The target is a bacterial FCP1 homology domain-containing protein, paired here with a helical minibinder of 63 residues.

Target sequence: MLTTILSDFSRVIFNPKDKNYTGTLNGLYKELLEATTPFNFFDYFEFNEDILDLYSSLKDRYLINVFTTGTIQSAPEVRQKIGLIFDNIFSAEEYQLDKKQPEAYLFIAKKLNKGHAEIIYIDDEITNIQAAKKAGLAVILYQDFGQLKSQLAKILEQ

Starting binder sequence: QPMTAKELRREENREQREELKPQIVEYYEKVTDNDGELTEEDEEKLEELEEEYAELEEEAEAL

Structure prediction before any mutation:
């Protein structure tokens, strides 16, 4: 049975305000720190509050975790916003993991002391989802909030 | 300004990935609708699409 939710951060719960921006959120943050100091963080970034509320509503039944690629989750504004929501926040960069490889997800499962079949992974990146699926995790290929809410409810009720 | 050959290939690569993405999404919708089960034929087709997508991503990173 599923006991654990593992969510990607960027392009799922954390987005650029500029919807035409196609680069990385870590890259944008680093550029802003170098070029504009101080800058208004929420002029450039936003959270998907509906997803945060959904995950928060599940905390009494599930461990809720983040598996992100970079390190923007270390920004004070991010820590302040999400510090009480997630049980663990893992960075692929900090552990030298490749999210396109199944081994990354097996590593996270060990860190959580969970079997891979206990974990559902949510990510918008097709290659990451394929890797998690190969590692034996349940997966949702994220499209939008409505789809996530519907599919997560269905999978968790099984 | 005229686009370089690399810039044209980046745009074409992006368009190819955008065309593949809805097809892959449809298979993941089947997984949800069929209680997590795909036929062997569907699994093979999904793997083929995902491999094609991964090759395009690798190319995009190199461009």
């Amino acid at each position: 049975m599923l006991t654990t939710i593992l969510s990607d951060f960027s392009r799922v719960i954390f987005n650029p305000k500029d919807k035409n921006y196609t680069g990385t959120l870590n890259g944008l943050y680093k550029e802003l720190l170098e070029a504009t100091t101080p800058f208004n963080f929420f002029d450039y970034f936003e959270f998907n509050e509906d997803i945060l509320d959904l995950y928060s509503s599940l905390k009494d039944r599930y461990l809720i975790n983040v598996f992100t690629t970079g390190t923007i989750q270390s920004a004070p504004e991010v820590r302040q916003k999400i510090g009480l929501i997630f049980d663990n926040i893992f960075s692929a960069e900090e552990y030298q993991l490749d999210k396109k490889q199944p081994e990354a997800y097996l590593f996270i499962a060990k860190k959580l002391n969970k079997g891979h079949a206990e974990i559902i992974y949510i990510d918008d990146e097709i290659t990451n989802i394929q890797a998690a699926k190969k590692a034996g995790l349940a997966v949702i290929l994220y499209q939008d909030f409505g789809q996530l809410k519907s599919q997560l409810a269905k999978i968790l009720e099984q | 300004q005229p686009m370089t050959a690399k810039e044209l290939r980046r745009e074409e690569n992006r368009e190819q990935r955008e065309e593949l993405k809805p097809q892959i999404v449809e298979y993941y919708e089947k997984v949800t609708d069929n209680d997590g089960e795909l036929t062997e034929e569907d699994e093979e087709k999904l793997e083929e699409l995902e491999e094609e997508y991964a090759e395009l991503e690798e190319e995009a990173e190199a461009l």

The site spans a helix bearing Ile126, Gln130 and Lys133, a strand from Val139 to Leu141, a second helix bearing Gln151 and Lys154, and nearby loops. Below, residues numbered 100 or higher are the target's, and the rest are the binder's. All structures and binding changes are computational predictions, not observations. Each variant is compared with its parent, the best design so far.

Q: Is Thr32Lys likely to be harmful to binding?

A: Yes, likely harmful, so the parent stays. Like threonine, lysine at this first-helix position rests against Gln151, and it adds a backbone hydrogen bond with Lys154. However, Asp33 cedes its salt bridge with Lys154 to Asp35, and Tyr28 leaves Val139. A positive charge may sit poorly so near Lys154.

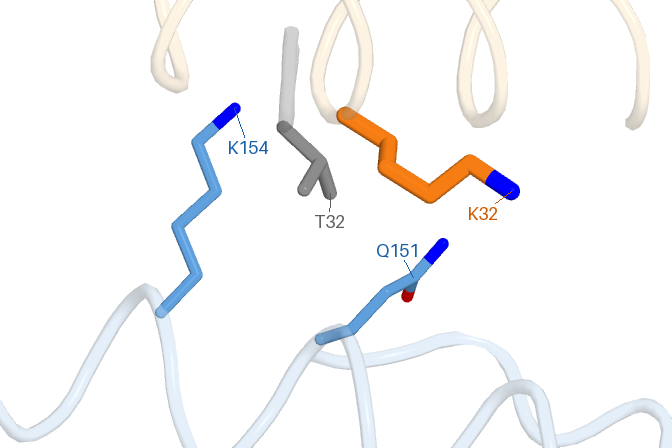
Thr32Lys beside Gln151 and Lys154, with the old side chain gray, the new one orange and target residues blue. Dashes in these pictures mark polar contacts in a single prediction; the text follows the consensus of the predictions, so the two can differ.

Q: Is the Glu57Leu+Glu61Arg variant's predicted binding stronger or weaker?

A: Much weaker, and it is dropped. In the parent, both second-helix glutamates form salt bridges with Lys100, and Glu57 hydrogen-bonds to Thr127. The variant has no reliable placement on the target. Removing both acids and bringing arginine toward a lysine could explain this, though the two effects cannot be separated.

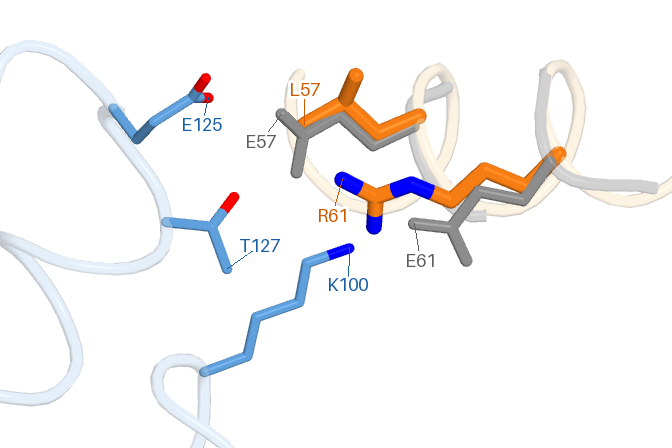
Glu57Leu+Glu61Arg overlaid on the parent's pose, with Lys100, Glu125 and Thr127.

Q: Is Glu43Asp+Glu50Lys predicted to be affinity-enhancing, affinity-reducing or neutral?

A: Strongly affinity-reducing, so the parent remains. On the second helix, Glu43 pairs with Lys133, while Glu50 lies against Gln130 and hydrogen-bonds to it. No dependable complex emerges for the variant. Shortening one acid and reversing the other's charge may spoil the match with this lysine-bearing helix.

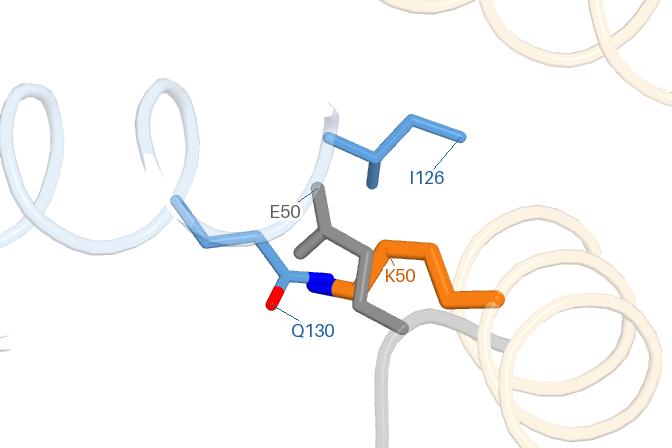
Glu50Lys with Ile126 and Gln130.

Q: Following Tyr28Gln, how does modelled binding compare with the parent's?

A: It is worse, and tyrosine stays. From the first helix, the ring covers Ile129, Lys133, Val139 and Leu141. Glutamine keeps only Leu141, hydrogen-bonding to its backbone, and the binder shifts, pulling Lys21 and Ile24 off Ile126. New hydrogen bonds apparently cannot replace a broad ring on this largely nonpolar patch.

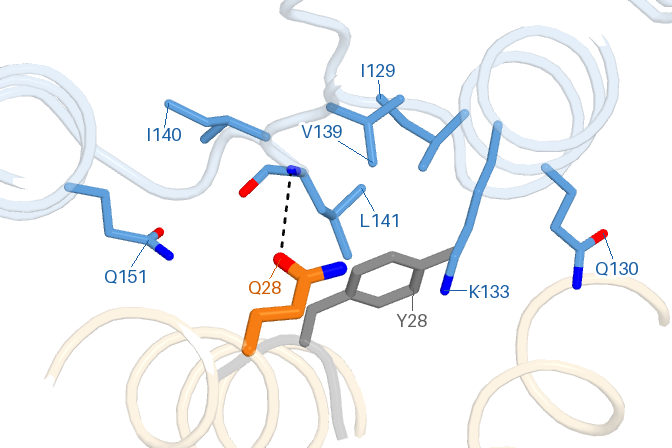
Tyr28Gln amid target residues including Ile129, Lys133, Val139 and Leu141.

Q: Does Val25Gln sacrifice predicted binding strength?

A: Yes, a great deal, so valine is kept. Val25 sits against Gln143 in a target loop, whereas the glutamine variant cannot be positioned with confidence. A longer, polar side chain may fit badly where the first helix approaches the target.

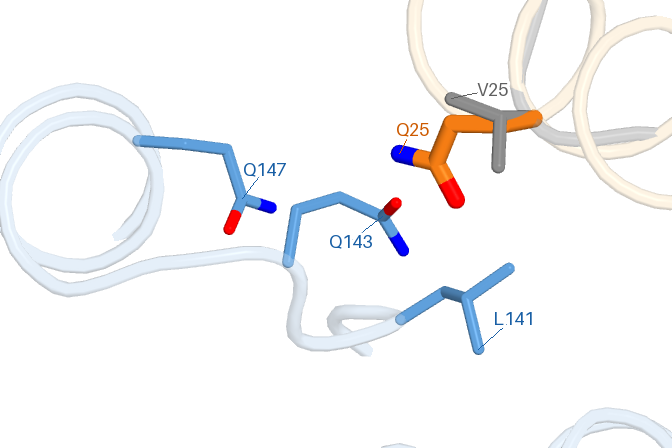
Val25Gln superimposed on the parent's pose, with Leu141, Gln143 and Gln147.

Q: Is Glu29Gln+Asp33Gln likely to hurt binding?

A: No, likely neutral, and the parent stands. Glu29 only grazes Gln151, and Asp33 forms a salt bridge with Lys154. Neither glutamine holds a lasting contact. That bridge may be dispensable, or offset by new interactions such as Glu50 pairing with Lys133.

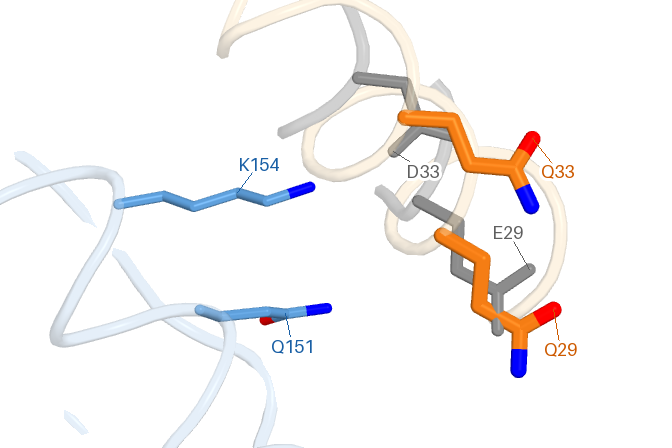
Glu29Gln+Asp33Gln with Gln151 and Lys154.

Q: Which word fits the computed binding of Glu50Arg+Tyr53Arg, stronger or weaker?

A: Weaker by a wide margin, and it is discarded. Glu50 engages Gln130 and Tyr53 leans on Ile126, but with two arginines no credible pose is found. Added positive charge near Lys133 and the loss of aromatic cover for Ile126 are both plausible causes.

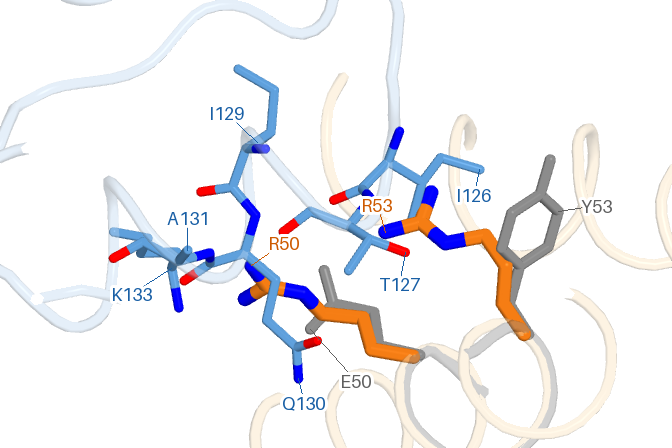
Glu50Arg+Tyr53Arg placed on the parent's pose, with target residues including Ile126, Gln130 and Lys133.

Q: Would you class Ile24Val as raising, lowering or preserving predicted affinity?

A: Preserving it, so the parent is unchanged. Valine is one carbon smaller but still reaches Ile126 from the first helix. Either branched, nonpolar side chain seems adequate for this contact.

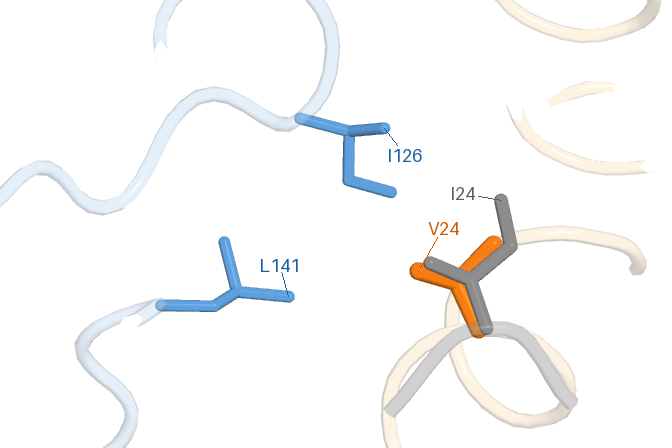
Ile24Val with Ile126 and Leu141.

Q: After Val31Leu, how is the binder expected to compare with its parent?

A: It is expected to bind far better and becomes the new parent. Val31, late in the first helix, makes no persistent contact, whereas the longer leucine reaches Lys133. Lysine has a hydrocarbon stem beneath its charged tip, which probably gives leucine a suitable packing surface.

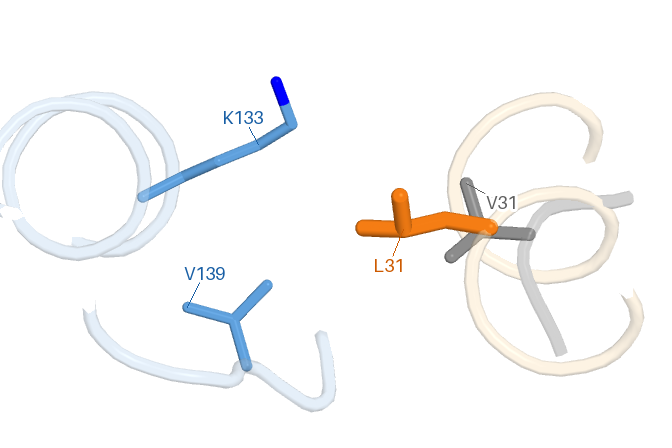
Val31Leu with Lys133 and Val139.

Q: Does Glu57Trp cost binding strength in the prediction?

A: Yes, heavily, so Glu57 stays. In this parent it hydrogen-bonds to Thr127, despite lying near the similarly charged Glu125. Tryptophan trades that bond for packing against Lys100 and Glu125, and Glu50 loses its hydrogen bond to Gln130. A bulky ring seems ill suited to this charged, polar spot.

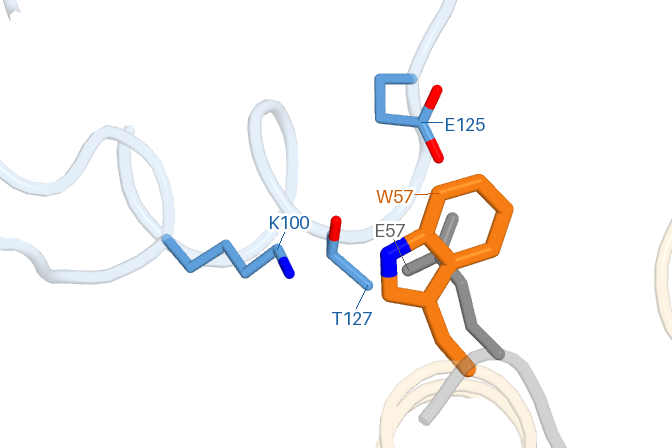
Glu57Trp with Lys100, Glu125 and Thr127.

Q: Is Lys21Phe+Thr32Ile likely to impair binding?

A: No, likely beneficial, and both mutations pass into the new parent. Lys21 touches only Ile126, while phenylalanine also reaches Leu141 and Gln143. Ile32 keeps threonine's contacts with Gln151 and Ile155 and adds Ile140. Ile24 and Val25 also settle onto Leu141. Wider nonpolar packing along the strand seems to outweigh the lost Glu43–Lys133 salt bridge and Glu57–Thr127 hydrogen bond, though neither mutation can be credited alone.

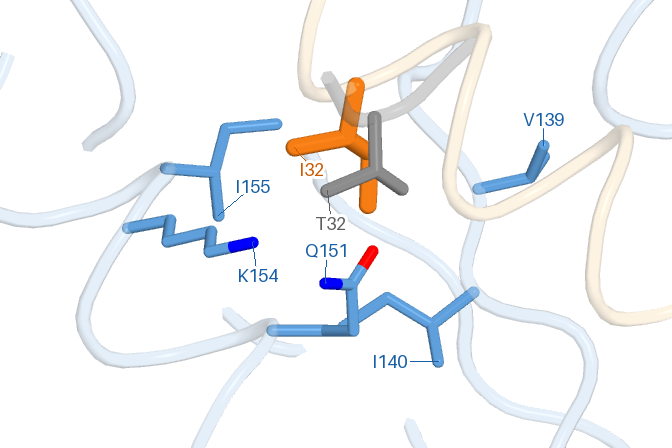
Thr32Ile among target residues including Ile140, Gln151 and Ile155.

Q: Is binding predicted to be stronger or weaker with Glu29Asp+Glu50Ile?

A: Weaker, and neither is adopted. Asp29 hydrogen-bonds to Gln151, where glutamate simply packs. Ile50 keeps glutamate's packing on Ile126 and Gln130, but cannot hydrogen-bond to Gln130. Phe21 and Ile24 also lose Leu141. These losses may account for the decline, but this pair alone cannot show which mutation is responsible.

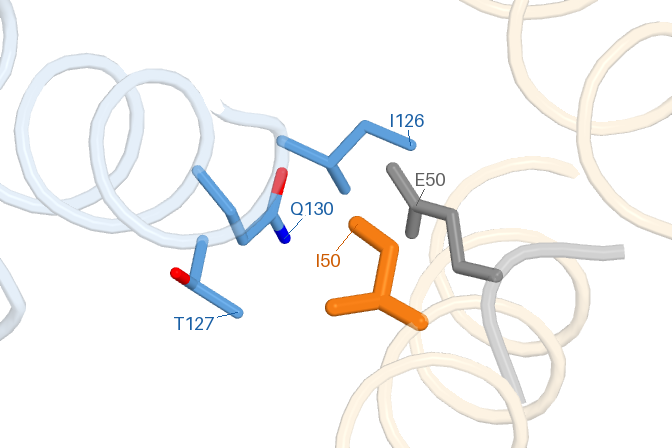
Glu50Ile with Ile126, Thr127 and Gln130.

Q: Is Glu29Asp alone modelled as affinity-enhancing, affinity-reducing or neutral?

A: Neutral, so the parent is retained. The shorter acid still touches Gln151 and adds a hydrogen bond to Gln147, with no clear benefit. This points to Glu50Ile as the likelier liability in the previous variant.

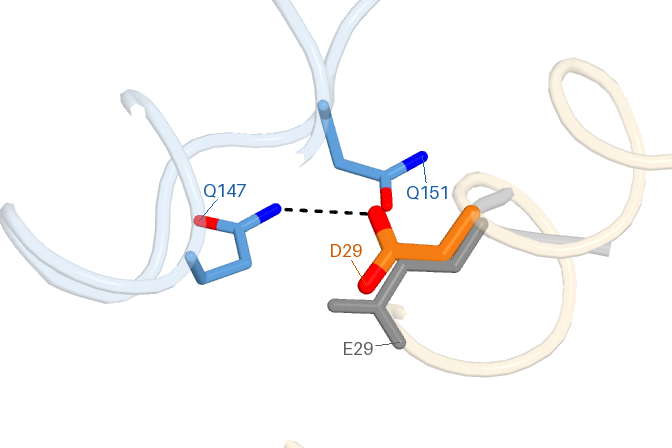
Glu29Asp with Gln147 and Gln151.

Q: Following Glu50Asp, how does computed binding compare with the parent's?

A: It is worse, and Glu50 remains. Aspartate preserves the charge, the packing on Ile126 and Gln130, and the hydrogen bond to Gln130, so the contacts do not explain the loss. Glutamate's extra length may allow better geometry.

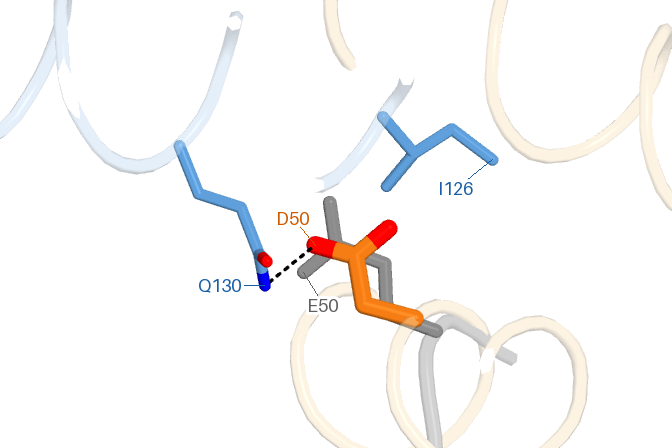
Glu50Asp with Ile126 and Gln130.

Q: Is Ile24Tyr+Glu50Arg expected to give up binding strength?

A: Yes, a large amount, and the parent stays. Ile24 nestles against Ile126 and Leu141, and Glu50 bonds to Gln130, but the variant yields no trustworthy arrangement. Tyrosine may crowd the interface, and arginine again reverses the charge at position 50. Either could be responsible.

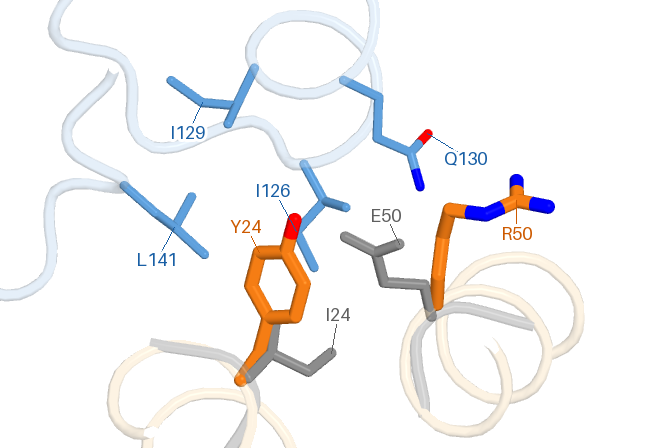
Ile24Tyr+Glu50Arg laid over the parent's pose, with Ile126, Ile129, Gln130 and Leu141.

Q: Is Glu29Ser+Tyr53Val likely to be detrimental to binding?

A: Yes, likely detrimental, so it is set aside. Serine swaps packing against Gln151 for a hydrogen bond. Valine still touches Ile126 but offers less surface than tyrosine. Since position 29 tolerates other changes, the missing ring is the likelier cause, although it is not tested alone.

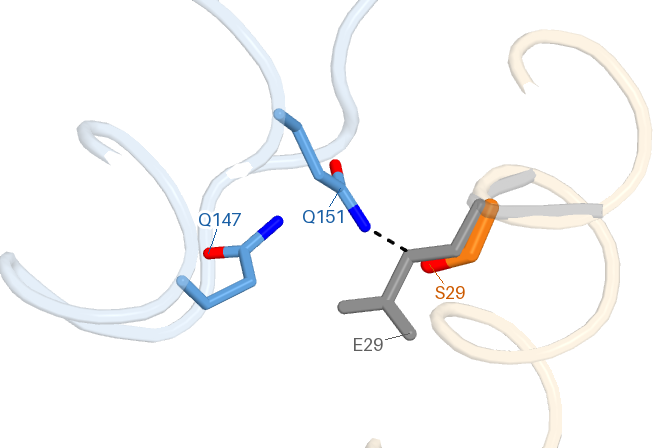
Glu29Ser with Gln147 and Gln151.

Q: Does Lys6Arg make modelled binding stronger or weaker?

A: Neither; it is about equal, and Lys6 is kept. This position lies early in the first helix, away from the site. Both side chains are positive, and neither makes a stable target contact.

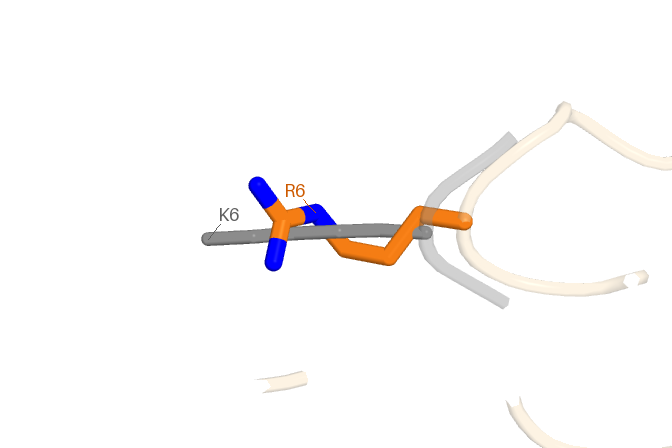
Lys6Arg, with no target residue near enough to be drawn.

Q: Does Ile32Ala+Asp35Thr enhance, reduce or preserve predicted affinity?

A: It reduces it sharply, and the parent stands. Alanine retains Gln151 but loses isoleucine's contacts with Ile140 and Ile155. In the binder's loop, Thr35 packs against Gln158, which aspartate only brushes. Phe21, Ile24 and Val25 all leave Leu141, while salt bridges to Lys100 and Lys133 return. Those bridges apparently cannot make up for lost nonpolar packing, though neither mutation is isolated.

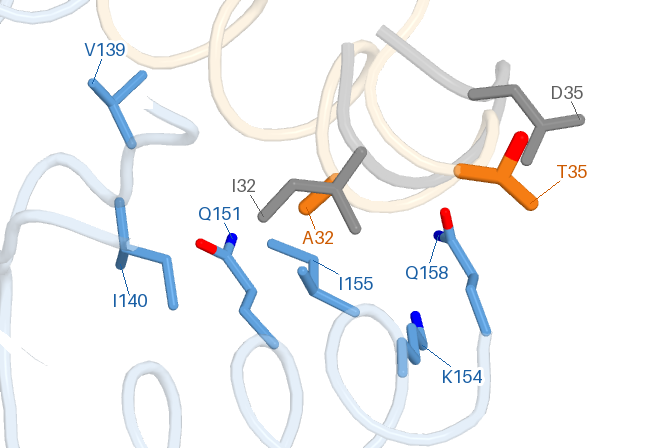
Ile32Ala+Asp35Thr with target residues including Ile140, Gln151, Ile155 and Gln158.

Q: After Pro22Val, how does predicted binding compare with the parent's?

A: It is far worse, so proline stays. Pro22 just skims Gln143 and valine has no regular contact, which hardly explains so large a loss. However, Phe21 loses Leu141 and Gln143, and Ile24 loses Leu141. Proline may shape the first helix so that these neighbors meet the target.

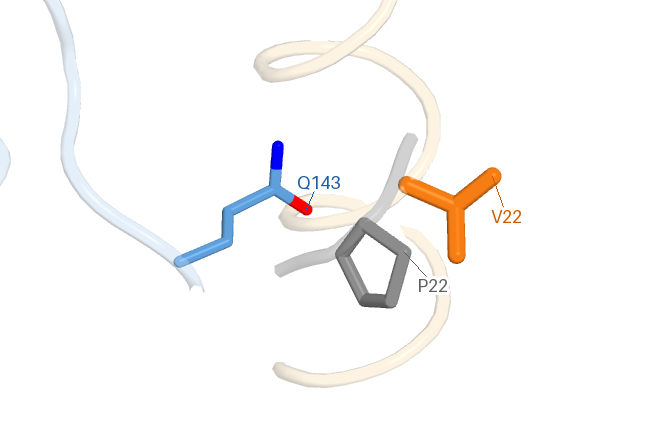
Pro22Val with Gln143.

The best design overall carries Lys21Phe+Val31Leu+Thr32Ile. It is predicted to bind far better than the starting binder, with a confidently modelled interface.

Final binder sequence: QPMTAKELRREENREQREELFPQIVEYYEKLIDNDGELTEEDEEKLEELEEEYAELEEEAEAL

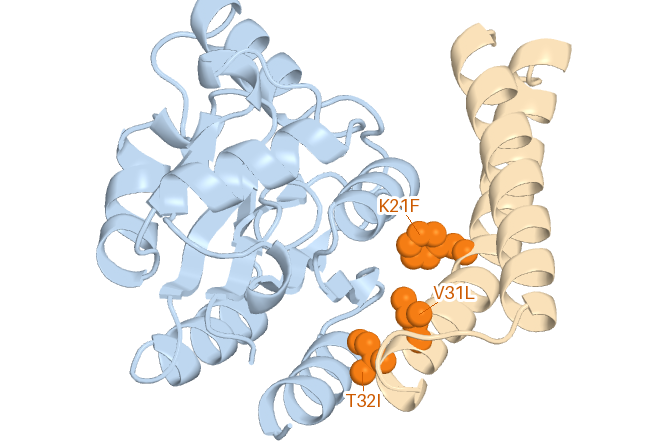
The final complex, with the target pale blue, the binder pale orange and side chains that differ from the start as orange spheres.

The predictions favor a largely nonpolar face on the binder's first helix. Phe21, Ile24, Val25 and Tyr28 gather around the target's Leu141, with Phe21 and Ile24 also covering Ile126. They favor an aromatic ring at 28, compact branched side chains at 24 and 25, leucine at 31 to reach Lys133, isoleucine at 32 against Ile140 and Ile155, and proline at 22. On the second helix, they favor a full-length glutamate at 50 facing Gln130, glutamate at 57, and probably tyrosine at 53 over Ile126. Positions 6, 29 and 33 appear more forgiving.

The predictions argue against glutamine at 25 or 28, lysine at 32 and tryptophan at 57. Every variant that adds positive charge to the second helix also fares badly, though always with a second mutation present. Above all, the models favor preserving the packing around Leu141, since variants that loosen it fall behind even when they gain salt bridges.